Designing a minibinder against a Yersinia ruckeri secretion protein

The target was the bacterial type III secretion apparatus protein (OrgA_MxiK) from Yersinia ruckeri.

Target sequence: MQDLQILLSPGSYFHHDHMNRPYHGLSEMLQAIQNQYLIEKFQLPLPEKMTSNLPPMIKKSWGNLREIAWGLGLLSLDTTHCPYFLSPADVEMRKYVLAETRSTLLMAEKISTVTPNHIVAAGAVQIIDLISLFDPMLKSRSEYMFSNQVRRLLGSFYFPRQPYNVVEKVCHYVGR

Starting binder sequence: MKDMSRKELRAELKKLKTDLFEIAELIDLNKADYRAAPPGSQKAKDYLEFINYLPEQYKLTAARFAEAIQLLL

In silico complex, binder last:
Amino acid sequence: MQDLQILLSPGSYFHHDHMNRPYHGLSEMLQAIQNQYLIEKFQLPLPEKMTSNLPPMIKKSWGNLREIAWGLGLLSLDTTHCPYFLSPADVEMRKYVLAETRSTLLMAEKISTVTPNHIVAAGAVQIIDLISLFDPMLKSRSEYMFSNQVRRLLGSFYFPRQPYNVVEKVCHYVGR
Amino acid sequence: MKDMSRKELRAELKKLKTDLFEIAELIDLNKADYRAAPPGSQKAKDYLEFINYLPEQYKLTAARFAEAIQLLL
């Protein structure tokens, strides 16, 4: 996703919990109004030069950050008791990442009942932290890509942070 | 706008007329969403905030429309 879209078009990627109307059903003029409203309502920072400091892989992956958060959460949580919402693609993603990174994954402390929102939250905290490290101005934008339910979980549990090369391979797998 | 030809001004008027109609429709849609939302809910509050924001955008667009009319006179 281009820097101008990330900075000026939050409506194109925000989670629908933060939207009044479906973004893609609006005309270009109404989309511009919605984007300006979101920038004002959520006090989203705007830089003078309209550029980001994101690594290219993270910038390319901006539209897929929820899927990447899912993948990272699956790598970071014990999901042995949750097979009913794992797909064959989730299993293949784990195999790919382990093979490509040769990394020992960092695991969260056991959660008695893991839900899909816990999985997304476990990945979201890592993505948001990584984005904030490279470009603090984009932290709030990245947080609003997630539902209100996920956002509440970010403060309730400690989740591990995988090494950057693990995050990169998840991004690559989701973008394939 | 001051540097537009008369042809460009007429095209701008047509666009601005469409824009005004679309903003008015968006206000009406958000009013309908507000009426359907549970009273006191966060969604109802969010709809109302946007309903109160949109009239300013309508006013700005209407001012551009009036400016274009004045330049054609």

All structures and binding effects described here, however plausible, were computed rather than measured.

The first design carried F21->R/P55->K, with a mutation in each of the binder's two helices. Neither original residue had a steady contact with the target. When these mutations were made, predicted binding went up sharply, and the design became the running best. R21 and K55 also stayed off the target, but other contacts shifted. Binder E22 now packed against target M29, binder L26 against the target's own L26, and binder Y53 against target I33, while binder K43 lost its hydrogen bond to the backbone of target M19. Proline disrupts helices, so replacing it may have helped the second helix sit better, though neither mutation was tested alone.

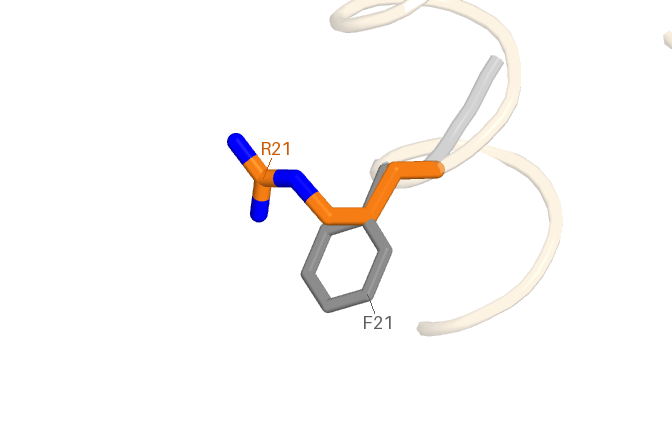
F21->R, with no target residue near enough to draw; close-ups show the old side chain in gray, the new one in orange and target residues in blue. Dashes in these pictures mark polar contacts in a single prediction; some don't hold up in repeat predictions, and the text doesn't count them.

The next design, D46->T, replaced an aspartate in the second helix that formed a salt bridge with target K41. Its predicted affinity was lower than that of the running best, so D46 stayed. The threonine only grazed target N20, Y37 and K41. Having no charge, it could not replace the salt bridge, which probably accounted for the decline.

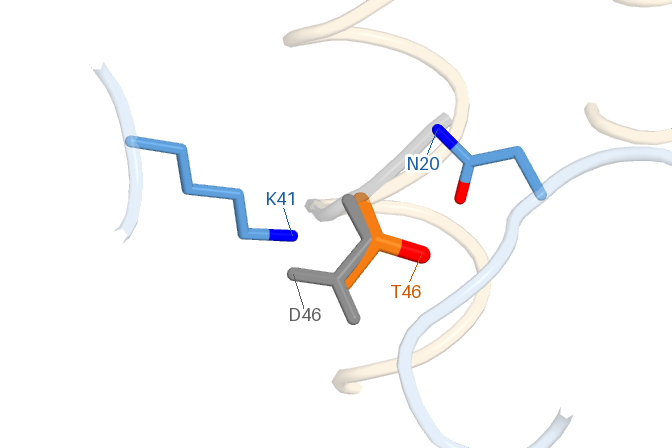
Binder mutation D46->T beside target N20 and K41.

One position along, Y47->T changed a tyrosine that rested against target N20. With this mutation introduced, the computed verdict was improvement, and T47 joined the running best. The threonine made only glancing contact with N20, and nothing new appeared elsewhere, so the contacts did not explain the gain.

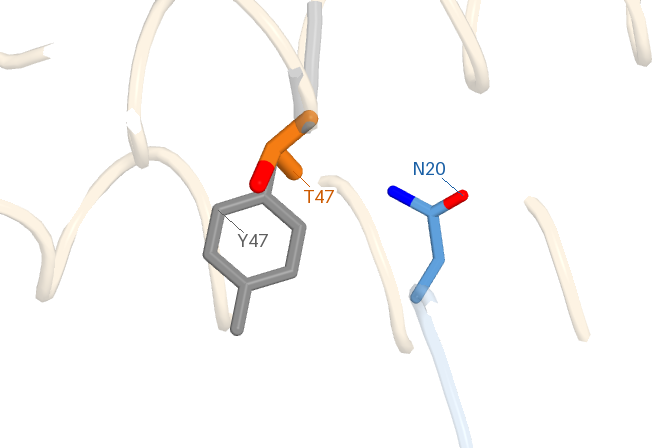
Binder mutation Y47->T beside target N20.

Farther down the second helix, Y53->T replaced a tyrosine that lay across target I33 and Y37. This variant was expected to bind far less tightly than the running best and was set aside. T53 still touched Y37 but no longer reached I33. Binder E22 also lost target M29, although binder F50 picked up target Q34. I33 and Y37 sit a helical turn apart, and a broad aromatic ring probably covered that greasy surface better than a short polar side chain could.

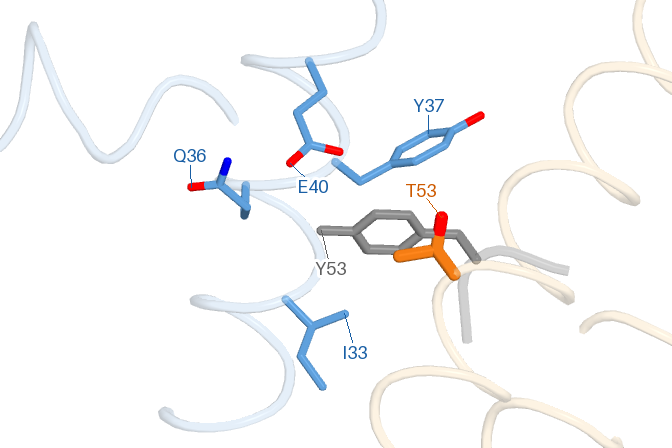
Y53->T shown with target I33, Q36, Y37 and E40.

N30->F/E49->A altered both helices. Binder N30 had leaned on target R21, while binder E49 had packed against target Y37, hydrogen-bonded to it and formed a salt bridge with target K41. Grafting the pair onto the running best greatly loosened its modelled grip, and neither mutation was kept. The binder could not be placed reliably on the target, leaving no new contacts to read. Removing the glutamate's interactions was a plausible cause, but so was crowding by the new phenylalanine.

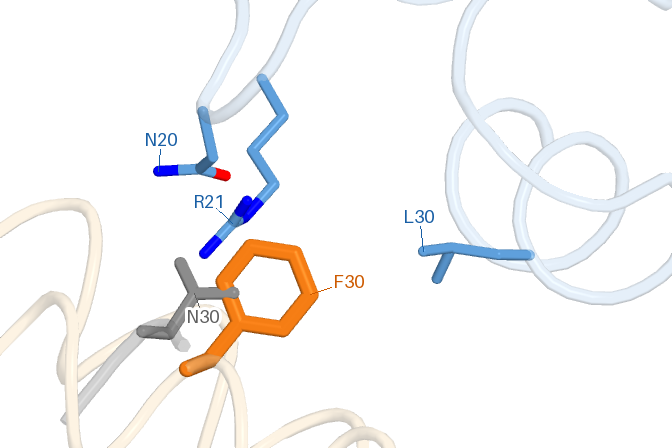
N30->F shown with target N20, R21 and L30.

I23->Y/L29->Y put two tyrosines into the first helix, where I23 had touched target M29 and I33, and L29 had touched target R21. Making these mutations sent predicted binding steeply down, and the running best stood. Y23 kept the old partners and added target L30, Y29 added target P22, and binder Y53 gained a hydrogen bond to target Q36. However, target R21 lost its salt bridge with binder D33 and its contact with binder N30, and binder E22 came away from M29. One or both larger rings may have displaced interactions worth more than those they added.

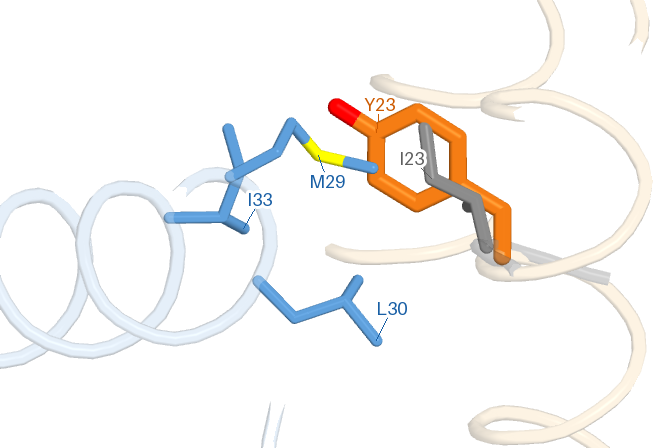
I23->Y next to target M29, L30 and I33.

Y53->V returned to the binder tyrosine spanning target I33 and Y37. Compared with the running best, this variant had a far lower computed affinity, and it was dropped. Valine behaved like threonine, keeping Y37 and losing I33, while binder F50 again gained target Q34 and binder E22 lost target M29. A hydrophobic side chain was apparently not enough without the tyrosine's size and shape.

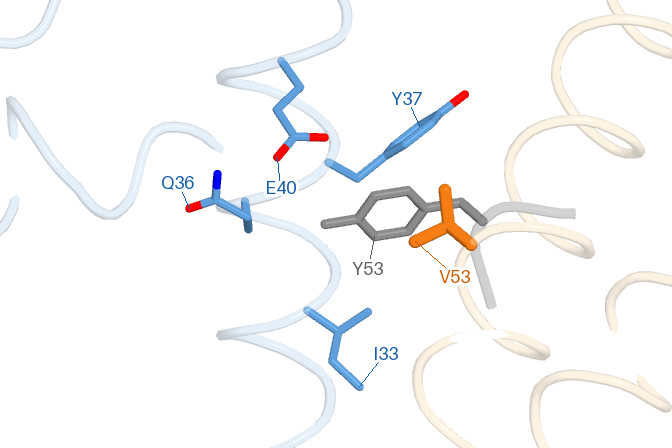
Y53->V next to target I33, Q36, Y37 and E40.

Y53->A exchanged the same ring, with its contacts to target I33 and Y37, for a methyl side chain. Once it was introduced, the predicted verdict was severe impairment, so the tyrosine remained. A53 touched only Y37, and binder E22 lost its packing with both target M29 and L30. Since E22 lies on the other helix, Y53 may have helped to seat the binder as a whole.

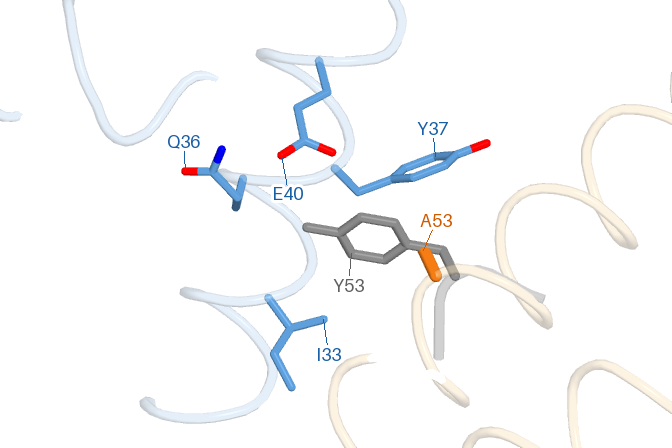
Y53->A with target I33, Q36, Y37 and E40 around it.

N30->S changed the first-helix asparagine that lay against target R21. The variant was expected to bind about as well as the running best, which was left as it was. S30 made no lasting contact with the target, but binder L26 now met R21. Either the asparagine contributed little or the leucine made up for it.

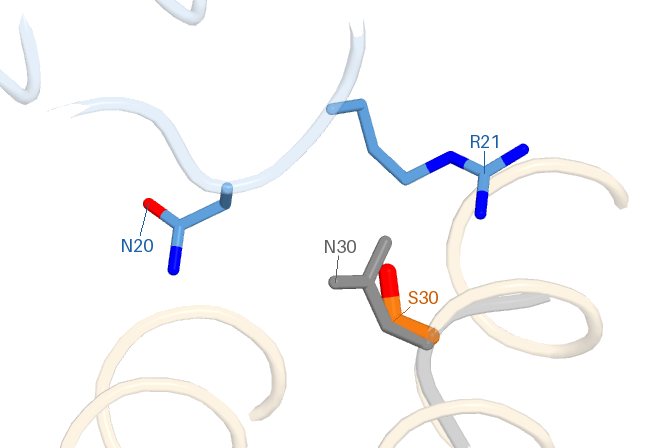
Binder mutation N30->S near target N20 and R21.

In D19->Y/F50->Y, the binder's original aspartate had touched target M29, and its phenylalanine had nestled against target N20 and Y37. Grafting these mutations onto the running best loosened its predicted grip, and they were not carried forward. Both tyrosines kept the partners of the residues they replaced, though binder E22 lost M29. The ring at 19 may have crowded E22, or the added hydroxyl at 50 may have fitted poorly, but the contacts did not settle which mattered.

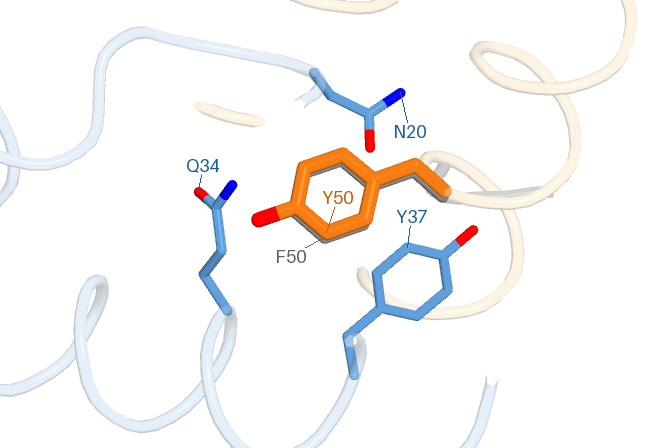
F50->Y among target N20, Q34 and Y37.

F50->D changed only the phenylalanine that sat against target N20 and Y37. With this mutation in the binder, computed binding fell a long way, and F50 was retained. No trustworthy arrangement of the complex emerged. A small, charged aspartate would give up the aromatic packing and be costly to shield from water, a likely reason for the result.

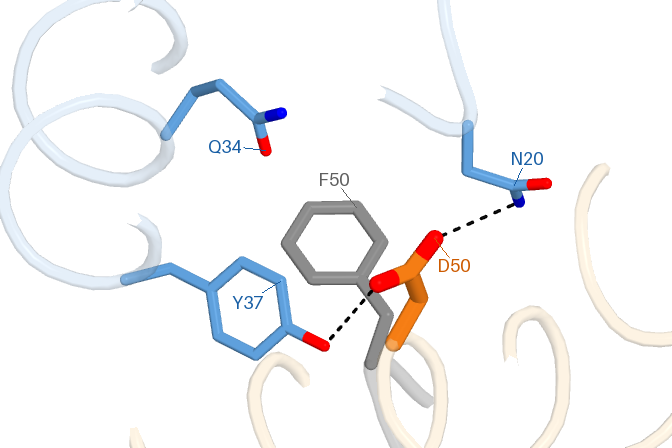
F50->D among target N20, Q34 and Y37.

E56->G/L73->S changed a glutamate in the second helix and the leucine at the binder's tail, neither in steady contact with the target. The variant's affinity appeared higher in the prediction, and it became the running best. G56 and S73 did not engage the target either, but binder F50 gained contact with target Q34. A subtle change in how the second helix sat might have been responsible, though the contacts offered no clear mechanism and neither mutation could be credited alone.

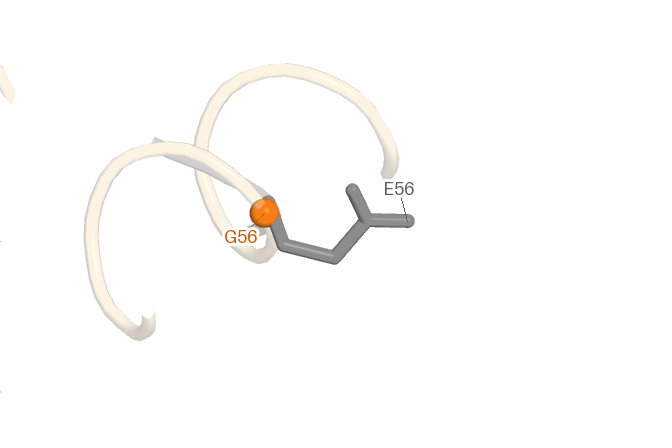
Binder mutation E56->G, with no target residue close enough to be drawn.

L26->I/Y53->R came next. Binder L26 had packed against target L26 and L30, and binder Y53 against target I33 and Y37. With both mutations introduced, the modelled verdict was a large impairment, and the pair was discarded. I26 held only L30. R53 kept Y37 and formed a salt bridge with target E40, but left I33. Elsewhere, the backbone of binder D46 gained a hydrogen bond to Y37 and binder L54 met I33, while binder I23 lost I33 and binder E22 lost target M29 and L30. The new charge pair apparently could not repay the disturbed packing.

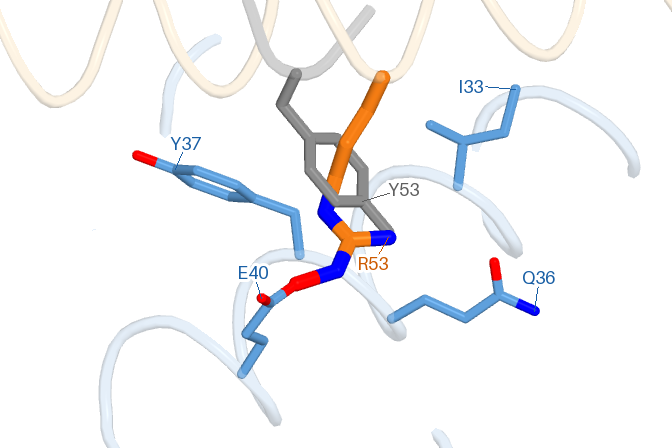
Y53->R alongside target I33, Q36, Y37 and E40.

L13->V shortened a first-helix residue that had no regular contact with the target. This design was predicted to bind roughly as well as the running best, and L13 stayed. The valine likewise found no partner on the target, consistent with a mild change outside the interface.

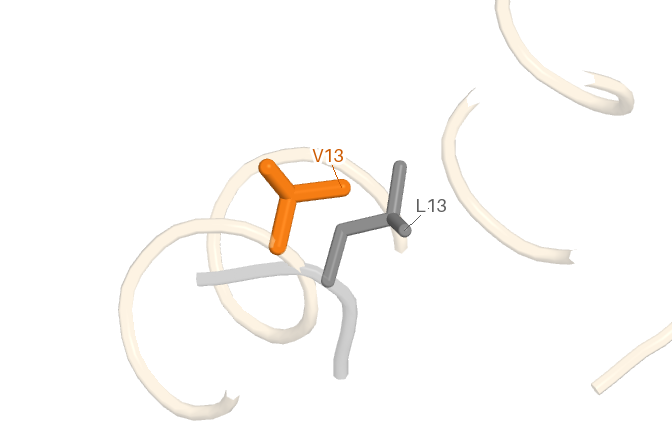
Binder mutation L13->V, with no target residue within drawing distance.

D19->M/Y53->M placed methionines where the binder's aspartate had met target M29 and its tyrosine had met target I33 and Y37. Grafted onto the running best, they weakened its computed grip considerably and were not kept. Each methionine retained those partners, yet binder I23 lost M29, binder Q57 lost I33, and the backbone of binder D46 lost its hydrogen bond to target N20. A flexible chain at 53 may have reached the same residues without supporting the interface as a flat ring did, although the mutation at 19 could also have contributed.

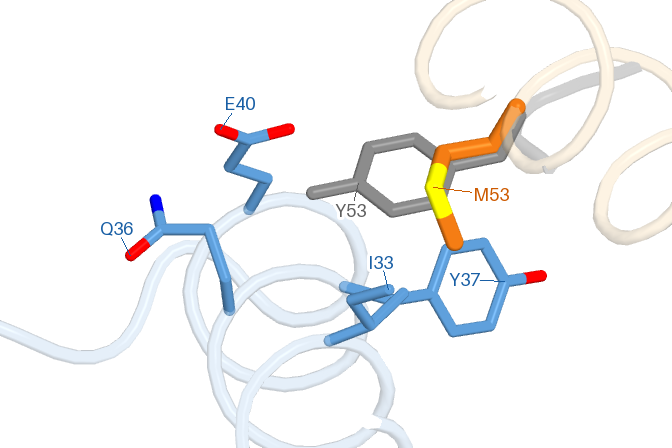
Y53->M alongside target I33, Q36, Y37 and E40.

In N30->E/F50->T, the binder's asparagine by now only brushed target N20 and R21, while its phenylalanine lay against target N20, Q34 and Y37. The variant's predicted affinity was lower than that of the running best, which stayed in place. E30 formed a salt bridge with R21, and both E30 and T50 hydrogen-bonded to N20. Binder L26 and the backbone of binder L29 also engaged R21. However, the ring's packing was gone, binder E22 left target L30, and the hydrogen bonds from binder D46 to N20 and binder E49 to Y37 disappeared. The new polar contacts probably fell short of replacing what the phenylalanine had supported.

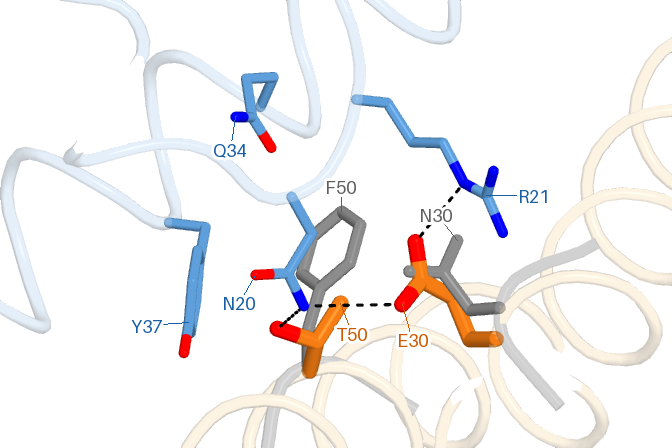
N30->E/F50->T with target N20, R21, Q34 and Y37.

D46->V/L54->E changed two residues in the second helix. D46 had a salt bridge with target K41 and a hydrogen bond from its backbone to target N20, while L54 lightly touched target I33. When these mutations were made, predicted binding dropped sharply, and the design was set aside. V46 only skimmed target M19 and N20, and E54 found no steady partner. Binder N30 gained hydrogen bonds to target N20 and R21, and binder K43 to the backbone of N20, while binder E22 lost target M29. As with D46->T, the missing salt bridge probably hurt, and a charge near hydrophobic I33 may have added to the cost.

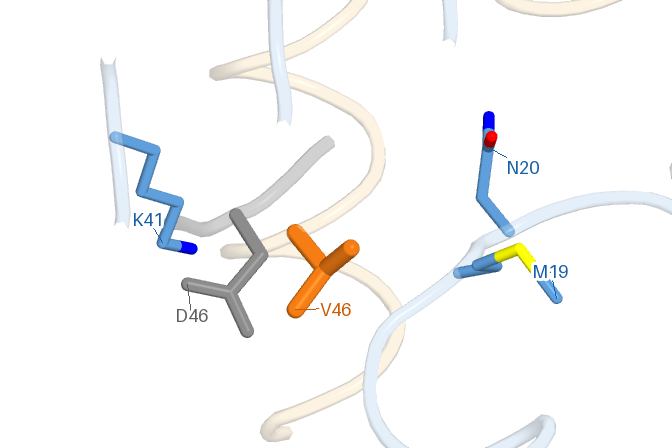
D46->V close to target M19, N20 and K41.

The best design overall carried F21->R/Y47->T/P55->K/E56->G/L73->S. It was predicted to bind far better than the starting binder, and its interface was modelled with confidence.

Final binder sequence: MKDMSRKELRAELKKLKTDLREIAELIDLNKADYRAAPPGSQKAKDTLEFINYLKGQYKLTAARFAEAIQLLS

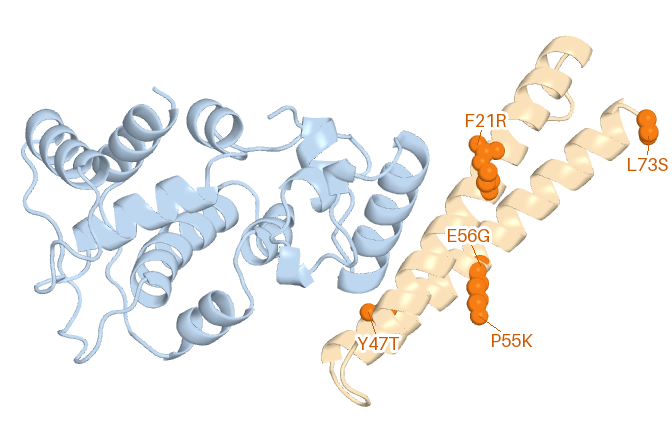
The final complex, with the target in pale blue, the binder in pale orange and side chains that differ from the start as orange spheres.

Against this target, the predictions favored two aromatic residues on the binder's second helix: phenylalanine at 50 against target N20, Q34 and Y37, and tyrosine at 53 across target I33 and Y37. Beside them, they favored an acidic residue at 46 to pair with target K41, and probably another at 49, though that position was never changed alone. On the first helix, the best design kept aliphatic I23 and L26 against the target's hydrophobic patch of L26, M29, L30 and I33. Binder E22 lay along that patch and hydrogen-bonded to target S27, while binder L29 and the acidic D33 held target R21.

The predicted gains came from threonine at 47 and from paired mutations outside the contact surface, one of which removed a proline from a helix. The predictions argued against small side chains at 53, aspartate at 50 and loss of the charge at 46. Less certainly, because the mutations came in pairs, they also disfavored arginine or methionine at 53, tyrosine or threonine at 50, and extra aromatic bulk on the target-facing side of the first helix. Designs that gave up either central ring fared worse even when they gained a salt bridge.